Designing a minibinder for a HigA family antitoxin

The target is the HigA family addiction module antitoxin from Anaerovibrio slackiae.

Target sequence: MAAKRLGISRDLLIHPGETIADILDERGITQAELAARTGVTPAYISMVISGKKDISAKFAMSLEYALDIPKTFWINLQAHYDAELLEVNEIDTITESERNVYVELADKLMILCGQGKIPCNQGMEANILSLRRYFRISNLSNLNRISANVV

Starting binder: VRSKSEKLFERYRKLYEEYEELEEKLAEGNGDDEDDEELYEKFYEVYDKLFELMKELIEYFRRRRRRR

The two are predicted to dock like this:
């Protein structure tokens, strides 16, 4: 469930820039040489390698020419990282207004848990994420705006 | 002498060529017949293989770093 996934540390994520650095190390290519091959500054390469800048589709195409690795590899590497990052940061997406709505749903939580619709014995944040999935909304504050048939 | 990662990237390039061929064939087709359905299934199979090989490459480099 969301609580188990949220136990993964952000420090365990591998930014695509680390893979670039690994390839450069294995092939004996300096960052300056990669900058020359891709037509960007050495500072740009340094920012990507350190994880401060993502791989754009335009840069993925440049990496294809520079390293003979298809742009699709780089695009998918970035998308994979982005997806993992969203999962790690999922708790941070919970708003104060959602927390307020959650307090008003206490009776429904007990019923839904008893019905097996959401896991029992979770903390508030995990319950909020479970209720988002149950109601099929991205924010509990939107409950008053959705159709009663969505359940 | 080729590095171990270069052998993996060579396999990736070959799969990517197959992916591009399938994508081109699908762009020429119009959707609903049985041959197109089989072609879509193959296309997604190759796409999945590309993704798994990417993950294999990530893990290869992670292990390589640990040995240093």
């Amino acid at each position: 469930m969301a609580a188990k996934r949220l136990g993964i540390s952000r420090d365990l994520l591998i930014h695509p820039g680390e893979t670039i650095a690994d390839i450069l190390d294995e092939r004996g290519i300096t960052q300056a040489e990669l900058a020359a091959r891709t037509g960007v500054t050495p500072a740009y390469i340094s920012m990507v390698i350190s994880g401060k800048k993502d791989i754009s589709a335009k840069f993925a195409m440049s990496l294809e020419y520079a390293l003979d690795i298809p742009k699709t590899f780089w695009i998918n590497l970035q998308a994979h990282y982005d997806a993992e990052l969203l999962e790690v940061n999922e708790i941070d997406t919970i708003t104060e207004s959602e927390r307020n709505v959650y307090v008003e749903l206490a009776d429904k939580l007990m019923i839904l848990c008893g019905q097996g619709k959401i896991p029992c014995n979770q903390g508030m944040e995990a319950n909020i994420l479970s209720l988002r999935r149950y109601f099929r909304i991205s924010n509990l504050s939107n409950l008053n705006r959705i159709s009663a048939n969505v359940v | 002498v080729r590095s171990k990662s270069e052998k993996l990237f060579e396999r990736y390039r070959k799969l990517y060529e197959e992916y591009e061929e399938l994508e081109e064939k699908l762009a020429e087709g119009n959707g609903d017949d049985e041959d197109d359905e089989e072609l879509y299934e193959k296309f997604y199979e190759v796409y999945d293989k590309l993704f798994e090989l990417m993950k294999e490459l990530i893990e290869y480099f992670r292990r390589r770093r640990r040995r240093r």

None of these binders has been made or tested; all structures and binding effects are predictions.

Q: The binder's Arg13 forms a salt bridge with target Asp68 and touches Pro70, while its Tyr16 touches target Pro70 and hydrogen-bonds to Lys71 and Thr72. So if I introduce Arg13→Lys/Tyr16→Gln, does predicted binding go down?

A: No, it goes up, and this becomes the current lead. Lys13 keeps the salt bridge and Gln16 keeps the bond to Thr72. Smaller polar side chains may fit this edge better, though neither mutation can be credited alone.

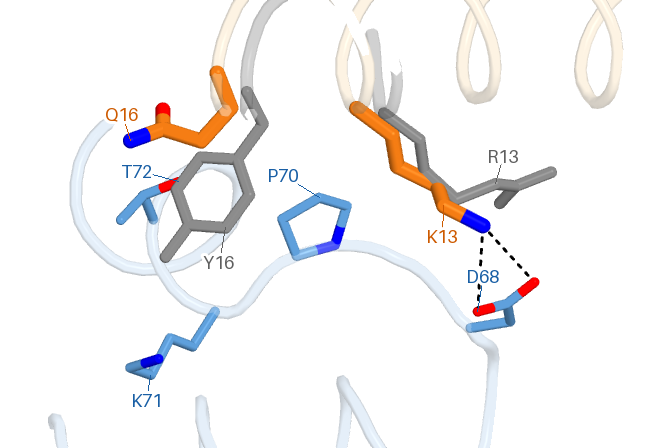
Arg13→Lys/Tyr16→Gln near target Asp68, Pro70, Lys71 and Thr72, with old side chains gray, new ones orange and target residues blue. In every panel, a dashed line is a polar contact in that particular model; the description keeps to bonds found in a majority of the models.

Q: Binder Tyr12 lies against target Pro70 and Phe73 and hydrogen-bonds to Asn76; binder Tyr60 hydrogen-bonds to target Glu26. State whether Tyr12→Phe/Tyr60→Lys is favourable or unfavourable for predicted binding.

A: Strongly unfavourable, so the lead stays. Phe12 still packs but has no hydroxyl, Lys60 finds no stable partner, and binder Arg64 loses its salt bridge to target Asp25. The missing polar links probably explain the drop.

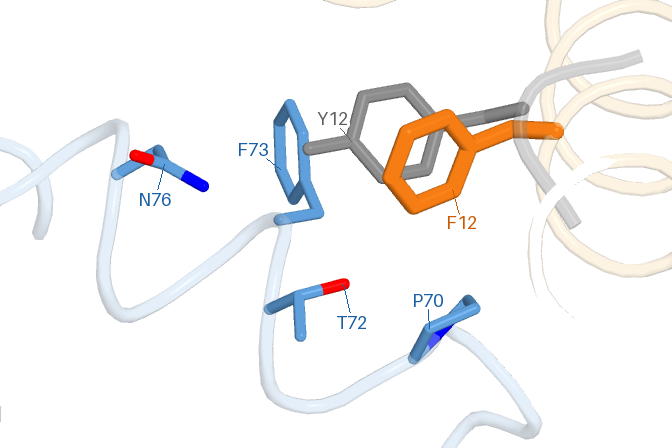
Tyr12→Phe beside target Pro70, Thr72, Phe73 and Asn76.

Q: Binder Glu17 has no lasting target contact, while Phe61 rests on target Thr19, Asp22 and Ile23. Suppose Glu17→Gln/Phe61→Trp were present. Would the predicted binder be poorer?

A: Yes, much poorer, and both are dropped. Gln17 makes no contact and Trp61 meets the same residues. The contacts don't explain the loss, though the larger ring may fit badly.

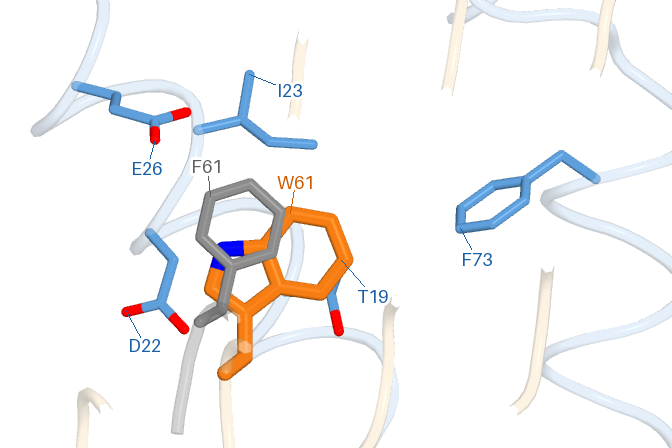
Phe61→Trp among target Thr19, Asp22, Ile23, Glu26 and Phe73.

Q: One helical turn beyond Phe61, binder Arg65 pairs with target Glu18 and Asp22. Say whether Phe61→Leu/Arg65→Lys raises predicted binding.

A: It doesn't; it lowers it, and the lead stands. Leu61 trades target Ile23 for Ile14. Lys65 keeps Glu18 and exchanges Asp22 for the backbone of Asp11 and Leu13. Binder Tyr60 and Arg64 also lose their polar links, suggesting that leucine seats this helix less well.

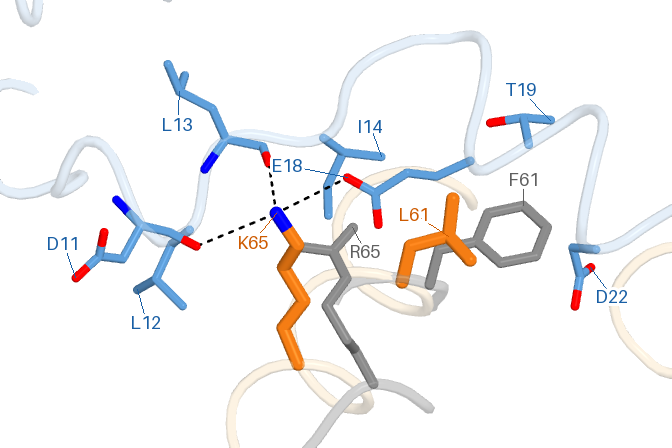
Phe61→Leu/Arg65→Lys near target Asp11, Leu13, Ile14, Glu18, Thr19 and Asp22, with the old binder overlaid on the new pose.

Q: Binder Lys13 pairs with target Asp68, and binder Tyr60 bonds to target Glu26. So if I introduce Lys13→Gly/Tyr60→Leu, does predicted binding go down?

A: Yes, it drops sharply, and neither is kept. Gly13 only grazes target Pro70, and Leu60 has no lasting contact. Both polar anchors are gone, and glycine may also loosen the first helix.

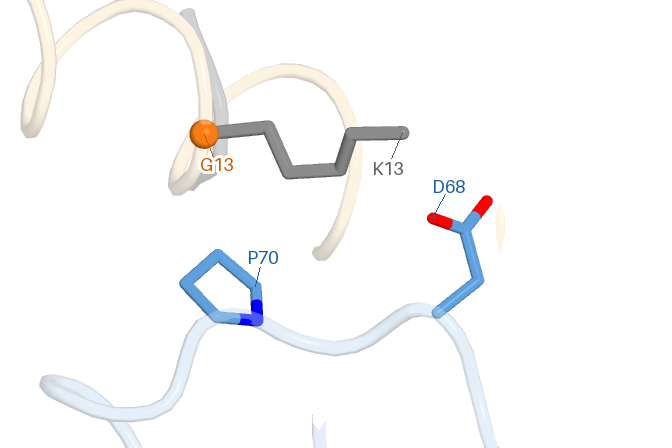
Lys13→Gly beside target Asp68 and Pro70.

Q: Binder Phe9 nestles against target Ile23, Ile69 and Phe73, and binder Tyr60 still holds target Glu26. State whether Phe9→Tyr/Tyr60→Asn is favourable or unfavourable for predicted binding.

A: Unfavourable; the lead is unchanged. Tyr9 keeps its neighbours and adds target Thr19, but Asn60 and binder Ser5 both lose Glu26. Those losses, or a hydroxyl in a greasy site, could be responsible.

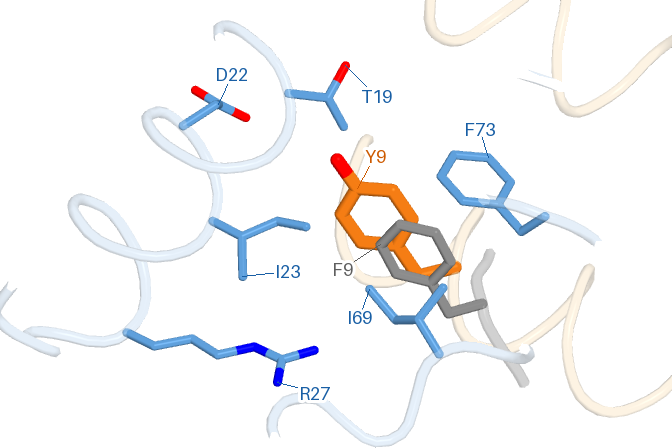
Phe9→Tyr among target Thr19, Asp22, Ile23, Arg27, Ile69 and Phe73.

Q: Binder Tyr60 and Arg65 engage the target's acidic helix, at Glu26 and at Glu18 and Asp22 respectively. Suppose Tyr60→Arg/Arg65→Lys were present. Would the predicted binder be poorer?

A: Yes, far poorer, so both are discarded. Lys65 again gives up Asp22 for target backbone, and Arg60 finds no steady partner. As with every replacement of Tyr60, binder Arg64 loses target Asp25, so the ring may help organize this patch in a way charge cannot.

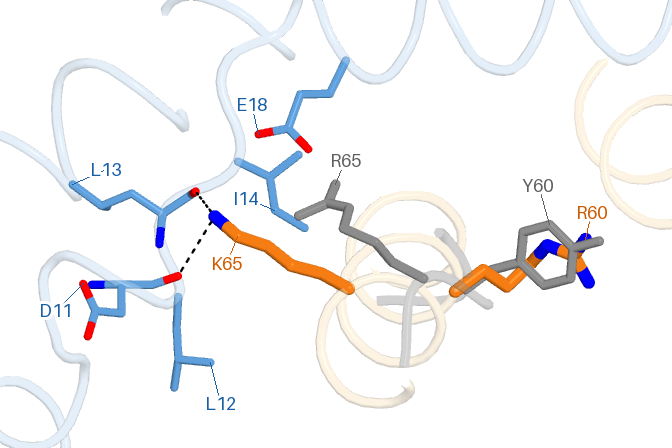
Tyr60→Arg/Arg65→Lys with target Asp11, Leu13, Ile14 and Glu18, the old binder overlaid on the new pose.

Q: Binder Phe9 and Tyr12 share target Phe73, and Tyr12 also bonds to target Asn76. Say whether Phe9→Ile/Tyr12→Phe raises predicted binding.

A: It doesn't; it lowers it, and the lead remains. Ile9 touches only target Ile69, and Phe12 cannot bond to Asn76. Isoleucine seems too small to span the hydrophobic patch, although the lost hydroxyl may contribute.

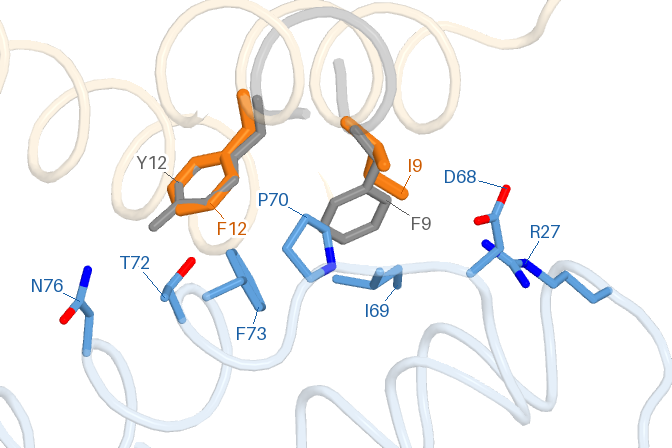
Phe9→Ile/Tyr12→Phe near target Ile69, Pro70, Phe73 and Asn76.

Q: Binder Ser5 hydrogen-bonds to target Glu26, a turn from where Phe9 meets target Ile23, Ile69 and Phe73. So if I introduce Ser5→Lys/Phe9→Tyr, does predicted binding go down?

A: Yes, steeply, and the pair is set aside. The complex cannot be modelled reliably, so there are no contacts to interpret. Tyr9 did less harm in its earlier pairing, which tentatively implicates the long Lys5.

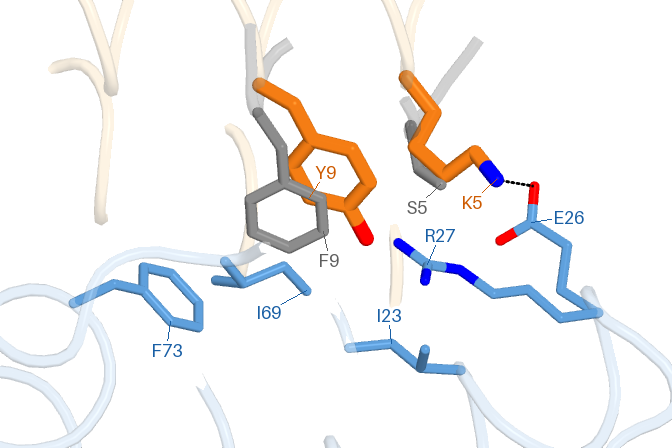
Ser5→Lys/Phe9→Tyr near target Ile23, Glu26, Arg27, Ile69 and Phe73.

Q: Binder Glu6 just brushes target Arg27, while binder Arg64 pairs with target Asp25 and leans on Glu26. State whether Glu6→Met/Arg64→Gly is favourable or unfavourable for predicted binding.

A: Unfavourable, so the lead holds. Met6 is just as marginal, and Gly64 loses both contacts. Removing a positive side chain from this acidic surface is the likelier cause.

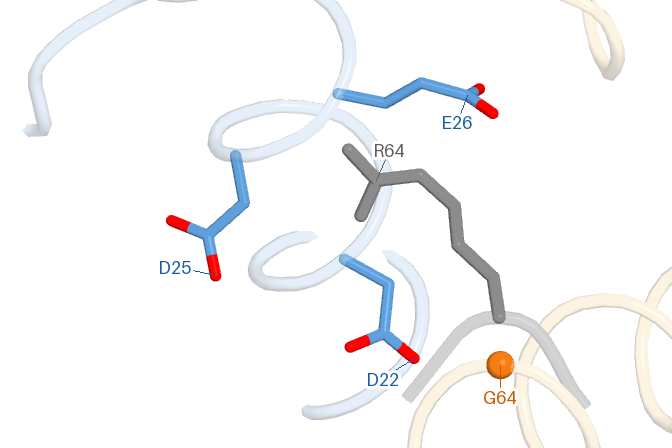
Arg64→Gly opposite target Asp22, Asp25 and Glu26.

Q: Binder Glu10 sits near the like-charged target Asp68, the partner of binder Lys13. Suppose Glu10→Asp/Lys13→Asp were present. Would the predicted binder be poorer?

A: Yes, considerably, and neither carries forward. Asp10 is out of contact, while Asp13 keeps target Pro70 but cannot form the salt bridge. Together with the glycine result, this suggests position 13 needs a positive charge.

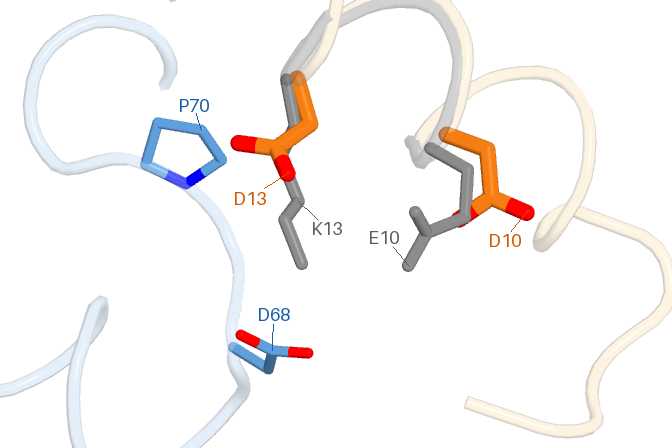
Glu10→Asp/Lys13→Asp near target Asp68 and Pro70.

Q: Binder Met54 lies across target Phe73, Asn76, Leu77 and His80, and binder Arg65 pairs with target Glu18 and Asp22. Say whether Met54→Gln/Arg65→Ala raises predicted binding.

A: It doesn't; binding is about flat, and the lead stays. Gln54 loses Leu77 and His80 but bonds to the backbone of Phe73, and Ala65 touches target Ile14. Either Arg65's salt bridges matter little or the new contacts compensate.

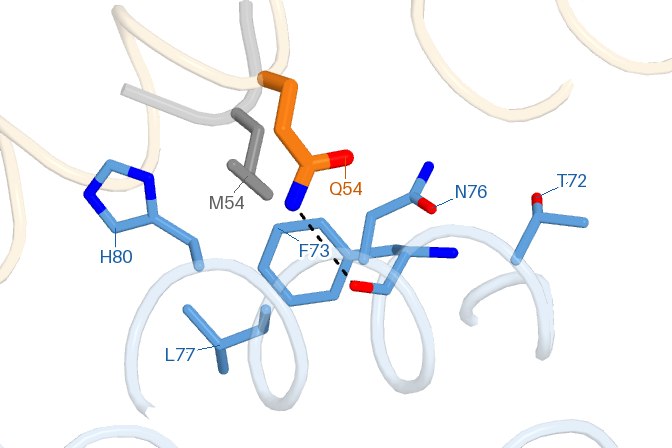
Met54→Gln beside target Phe73, Asn76, Leu77 and His80.

Q: Binder Phe9 covers target Ile23, Ile69 and Phe73, and Leu57 reaches Phe73 from the binder's second helix. So if I introduce Phe9→Leu/Leu57→Phe, does predicted binding go down?

A: Yes, it drops, and the swap is not kept. Leu9 retains only Ile69, while Phe57 touches Ile23 and Phe73. A ring supplied by the other helix apparently cannot stand in for Phe9.

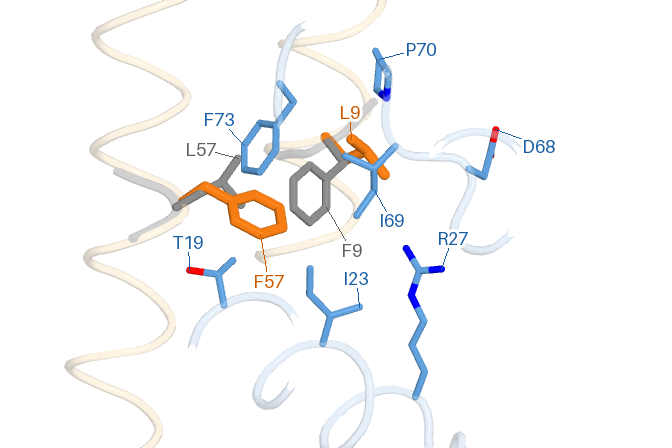
Phe9→Leu/Leu57→Phe around target Ile23, Ile69, Pro70 and Phe73.

Q: Binder Phe61 touches target Thr19, Asp22 and Ile23, while binder Arg65 pairs with target Glu18 and Asp22. State whether Phe61→Trp/Arg65→Lys is favourable or unfavourable for predicted binding.

A: Very unfavourable; the lead is retained. Trp61 keeps the same neighbours and Lys65 shifts as before, but binder Met54 slips off target Leu77, and binder Arg64 off target Glu26. Two large losses with tryptophan suggest that it is too bulky here.

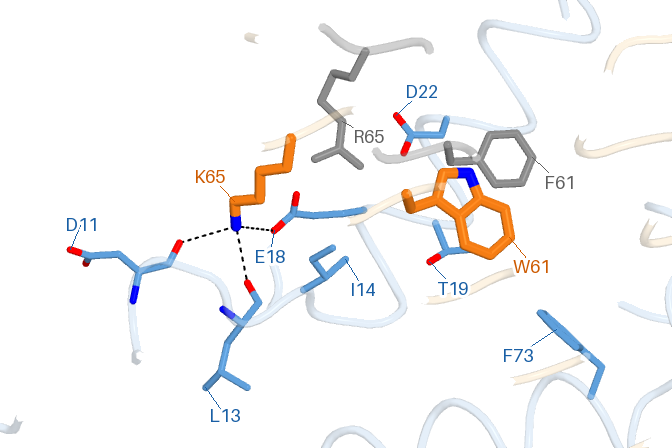
Phe61→Trp/Arg65→Lys near target Leu13, Glu18, Thr19, Asp22 and Phe73.

Q: Binder Glu6 skims target Arg27, and binder Glu10 lies near target Asp68. Suppose Glu6→Tyr/Glu10→Tyr were present. Would the predicted binder be poorer?

A: No, about as good as before, so the lead stays. Neither tyrosine settles on the target. These positions look peripheral, and removing the like-charge pairing brings no evident gain.

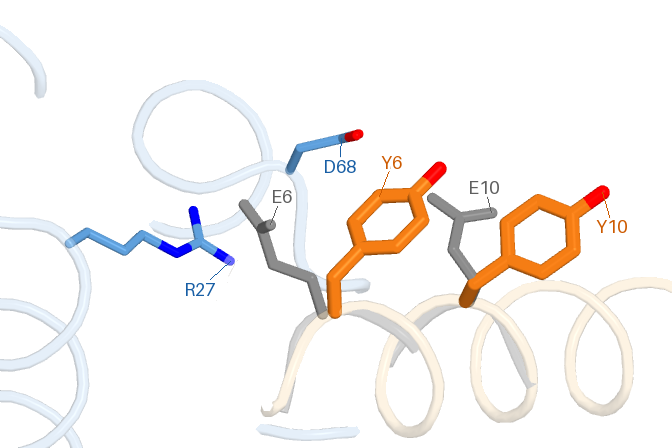
Glu6→Tyr/Glu10→Tyr near target Arg27 and Asp68.

Q: Binder Met54 contacts target Phe73, Asn76, Leu77 and His80; binder Arg65 contacts target Glu18 and Asp22. Say whether Met54→Phe/Arg65→Lys raises predicted binding.

A: It does, and this becomes the current lead. Phe54 keeps the same neighbours, and its broad ring may cover them better. Lys65 holds Glu18, touches target Ile14 and bonds to the backbone of Leu13, while binder Arg62 pairs with target Glu84. Neither mutation is isolated, but the earlier losses involving Lys65 now seem more likely due to its companions.

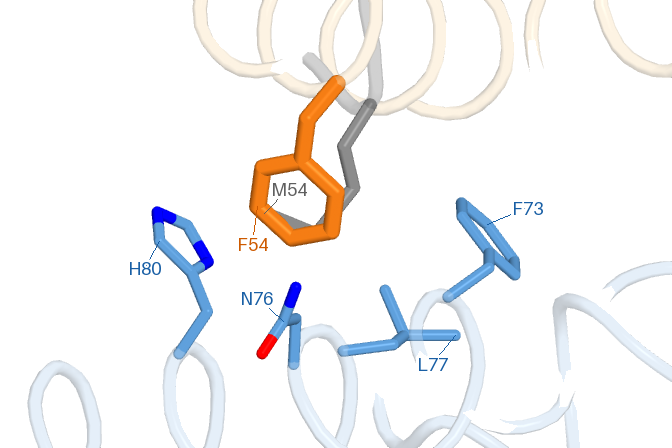
Met54→Phe against target Phe73, Asn76, Leu77 and His80.

Q: Binder Asn30 lies in a loop with no target contact, and Arg64 now pairs with target Asp22, Asp25 and Glu26. So if I introduce Asn30→Gly/Arg64→Lys, does predicted binding go down?

A: No, it holds roughly steady, and the lead is unchanged. Gly30 stays out of contact, while Lys64 touches Asp22 and pairs only with Glu26. Given the loss with Gly64, a long positive side chain may matter more than its exact partners.

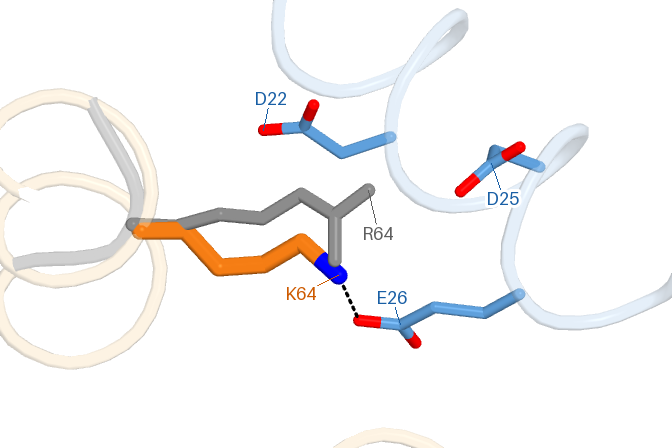
Arg64→Lys facing target Asp22, Asp25 and Glu26.

Q: Binder Ala27 and Leu53, one in each helix, have no stable target contacts. State whether Ala27→Glu/Leu53→Val is favourable or unfavourable for predicted binding.

A: Neither; it looks neutral and is not adopted. Both replacements remain off the interface, which probably explains the tolerance. Binder Tyr12 gains hydrogen bonds to target Thr72 and the Phe73 backbone without clear benefit.

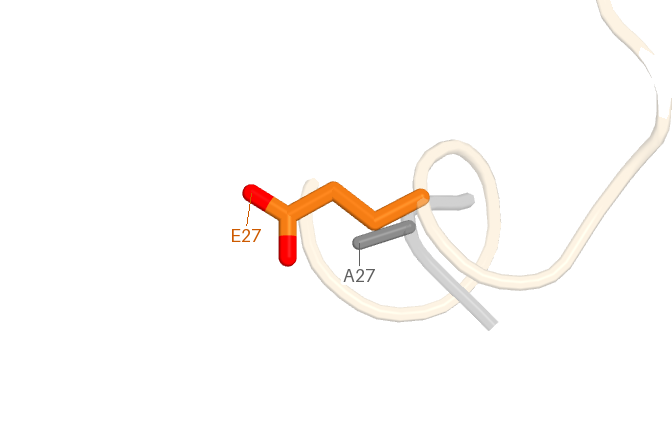
Ala27→Glu, with no target residue near enough to show.

Q: Binder Ser3 hydrogen-bonds to target Glu26, and binder Ile58 scarcely reaches target Leu77 and His80. Suppose Ser3→Thr/Ile58→Leu were present. Would the predicted binder be poorer?

A: No, about the same, and the lead stays. Thr3 only brushes Glu26, while Leu58 rests against His80. These small changes at the rim may cancel or simply matter little.

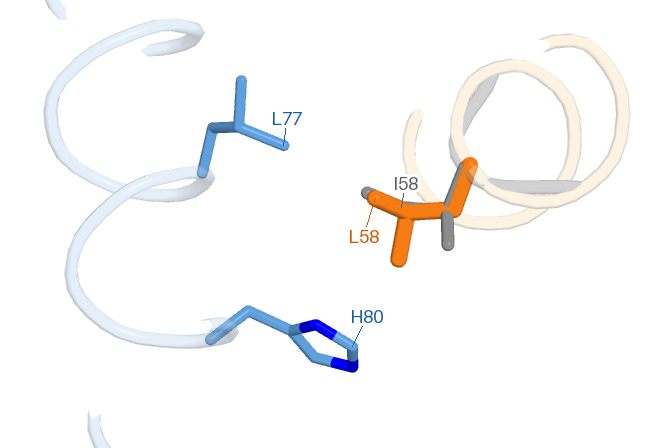
Ile58→Leu beside target Leu77 and His80.

The best design overall carries Arg13→Lys/Tyr16→Gln/Met54→Phe/Arg65→Lys. It has a confidently modelled interface and is predicted to bind far better than the starting binder.

Final binder: VRSKSEKLFERYKKLQEEYEELEEKLAEGNGDDEDDEELYEKFYEVYDKLFELFKELIEYFRRRKRRR

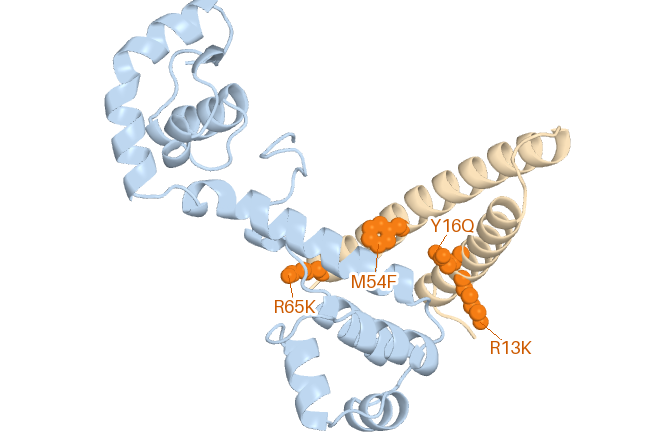
The whole final complex, with the target pale blue, the binder pale orange and side chains that differ from the start as orange spheres.

Every step changes two residues, so preferences at single positions are inferences. The predictions favour a hydrophobic centre: binder Phe9 on target Ile23, Ile69 and Phe73, binder Phe61 on target Thr19, Asp22 and Ile23, and binder Phe54 along target Phe73 to His80. Binder Tyr12 and Leu57 complete the packing around Phe73.

Around that centre, they favour polar partners for the target's acidic residues: binder Lys13 for Asp68, Ser5 and Tyr60 for Glu26, and arginine or lysine at 64 for Asp22 to Glu26. Binder Gln16 suits target Thr72, and binder Lys65 suits target Glu18 and the nearby backbone, although position 65 seems less demanding.

The predictions argue against tyrosine or aliphatic residues at binder position 9, tryptophan or leucine at 61, replacing Tyr60, and losing the positive charge at 13 or 64. Lysine at 5 and phenylalanine at 12 are also suspect. Binder positions 3, 6, 10, 27, 30, 53 and 58 appear tolerant, but the mutations tried there offer no predicted gain.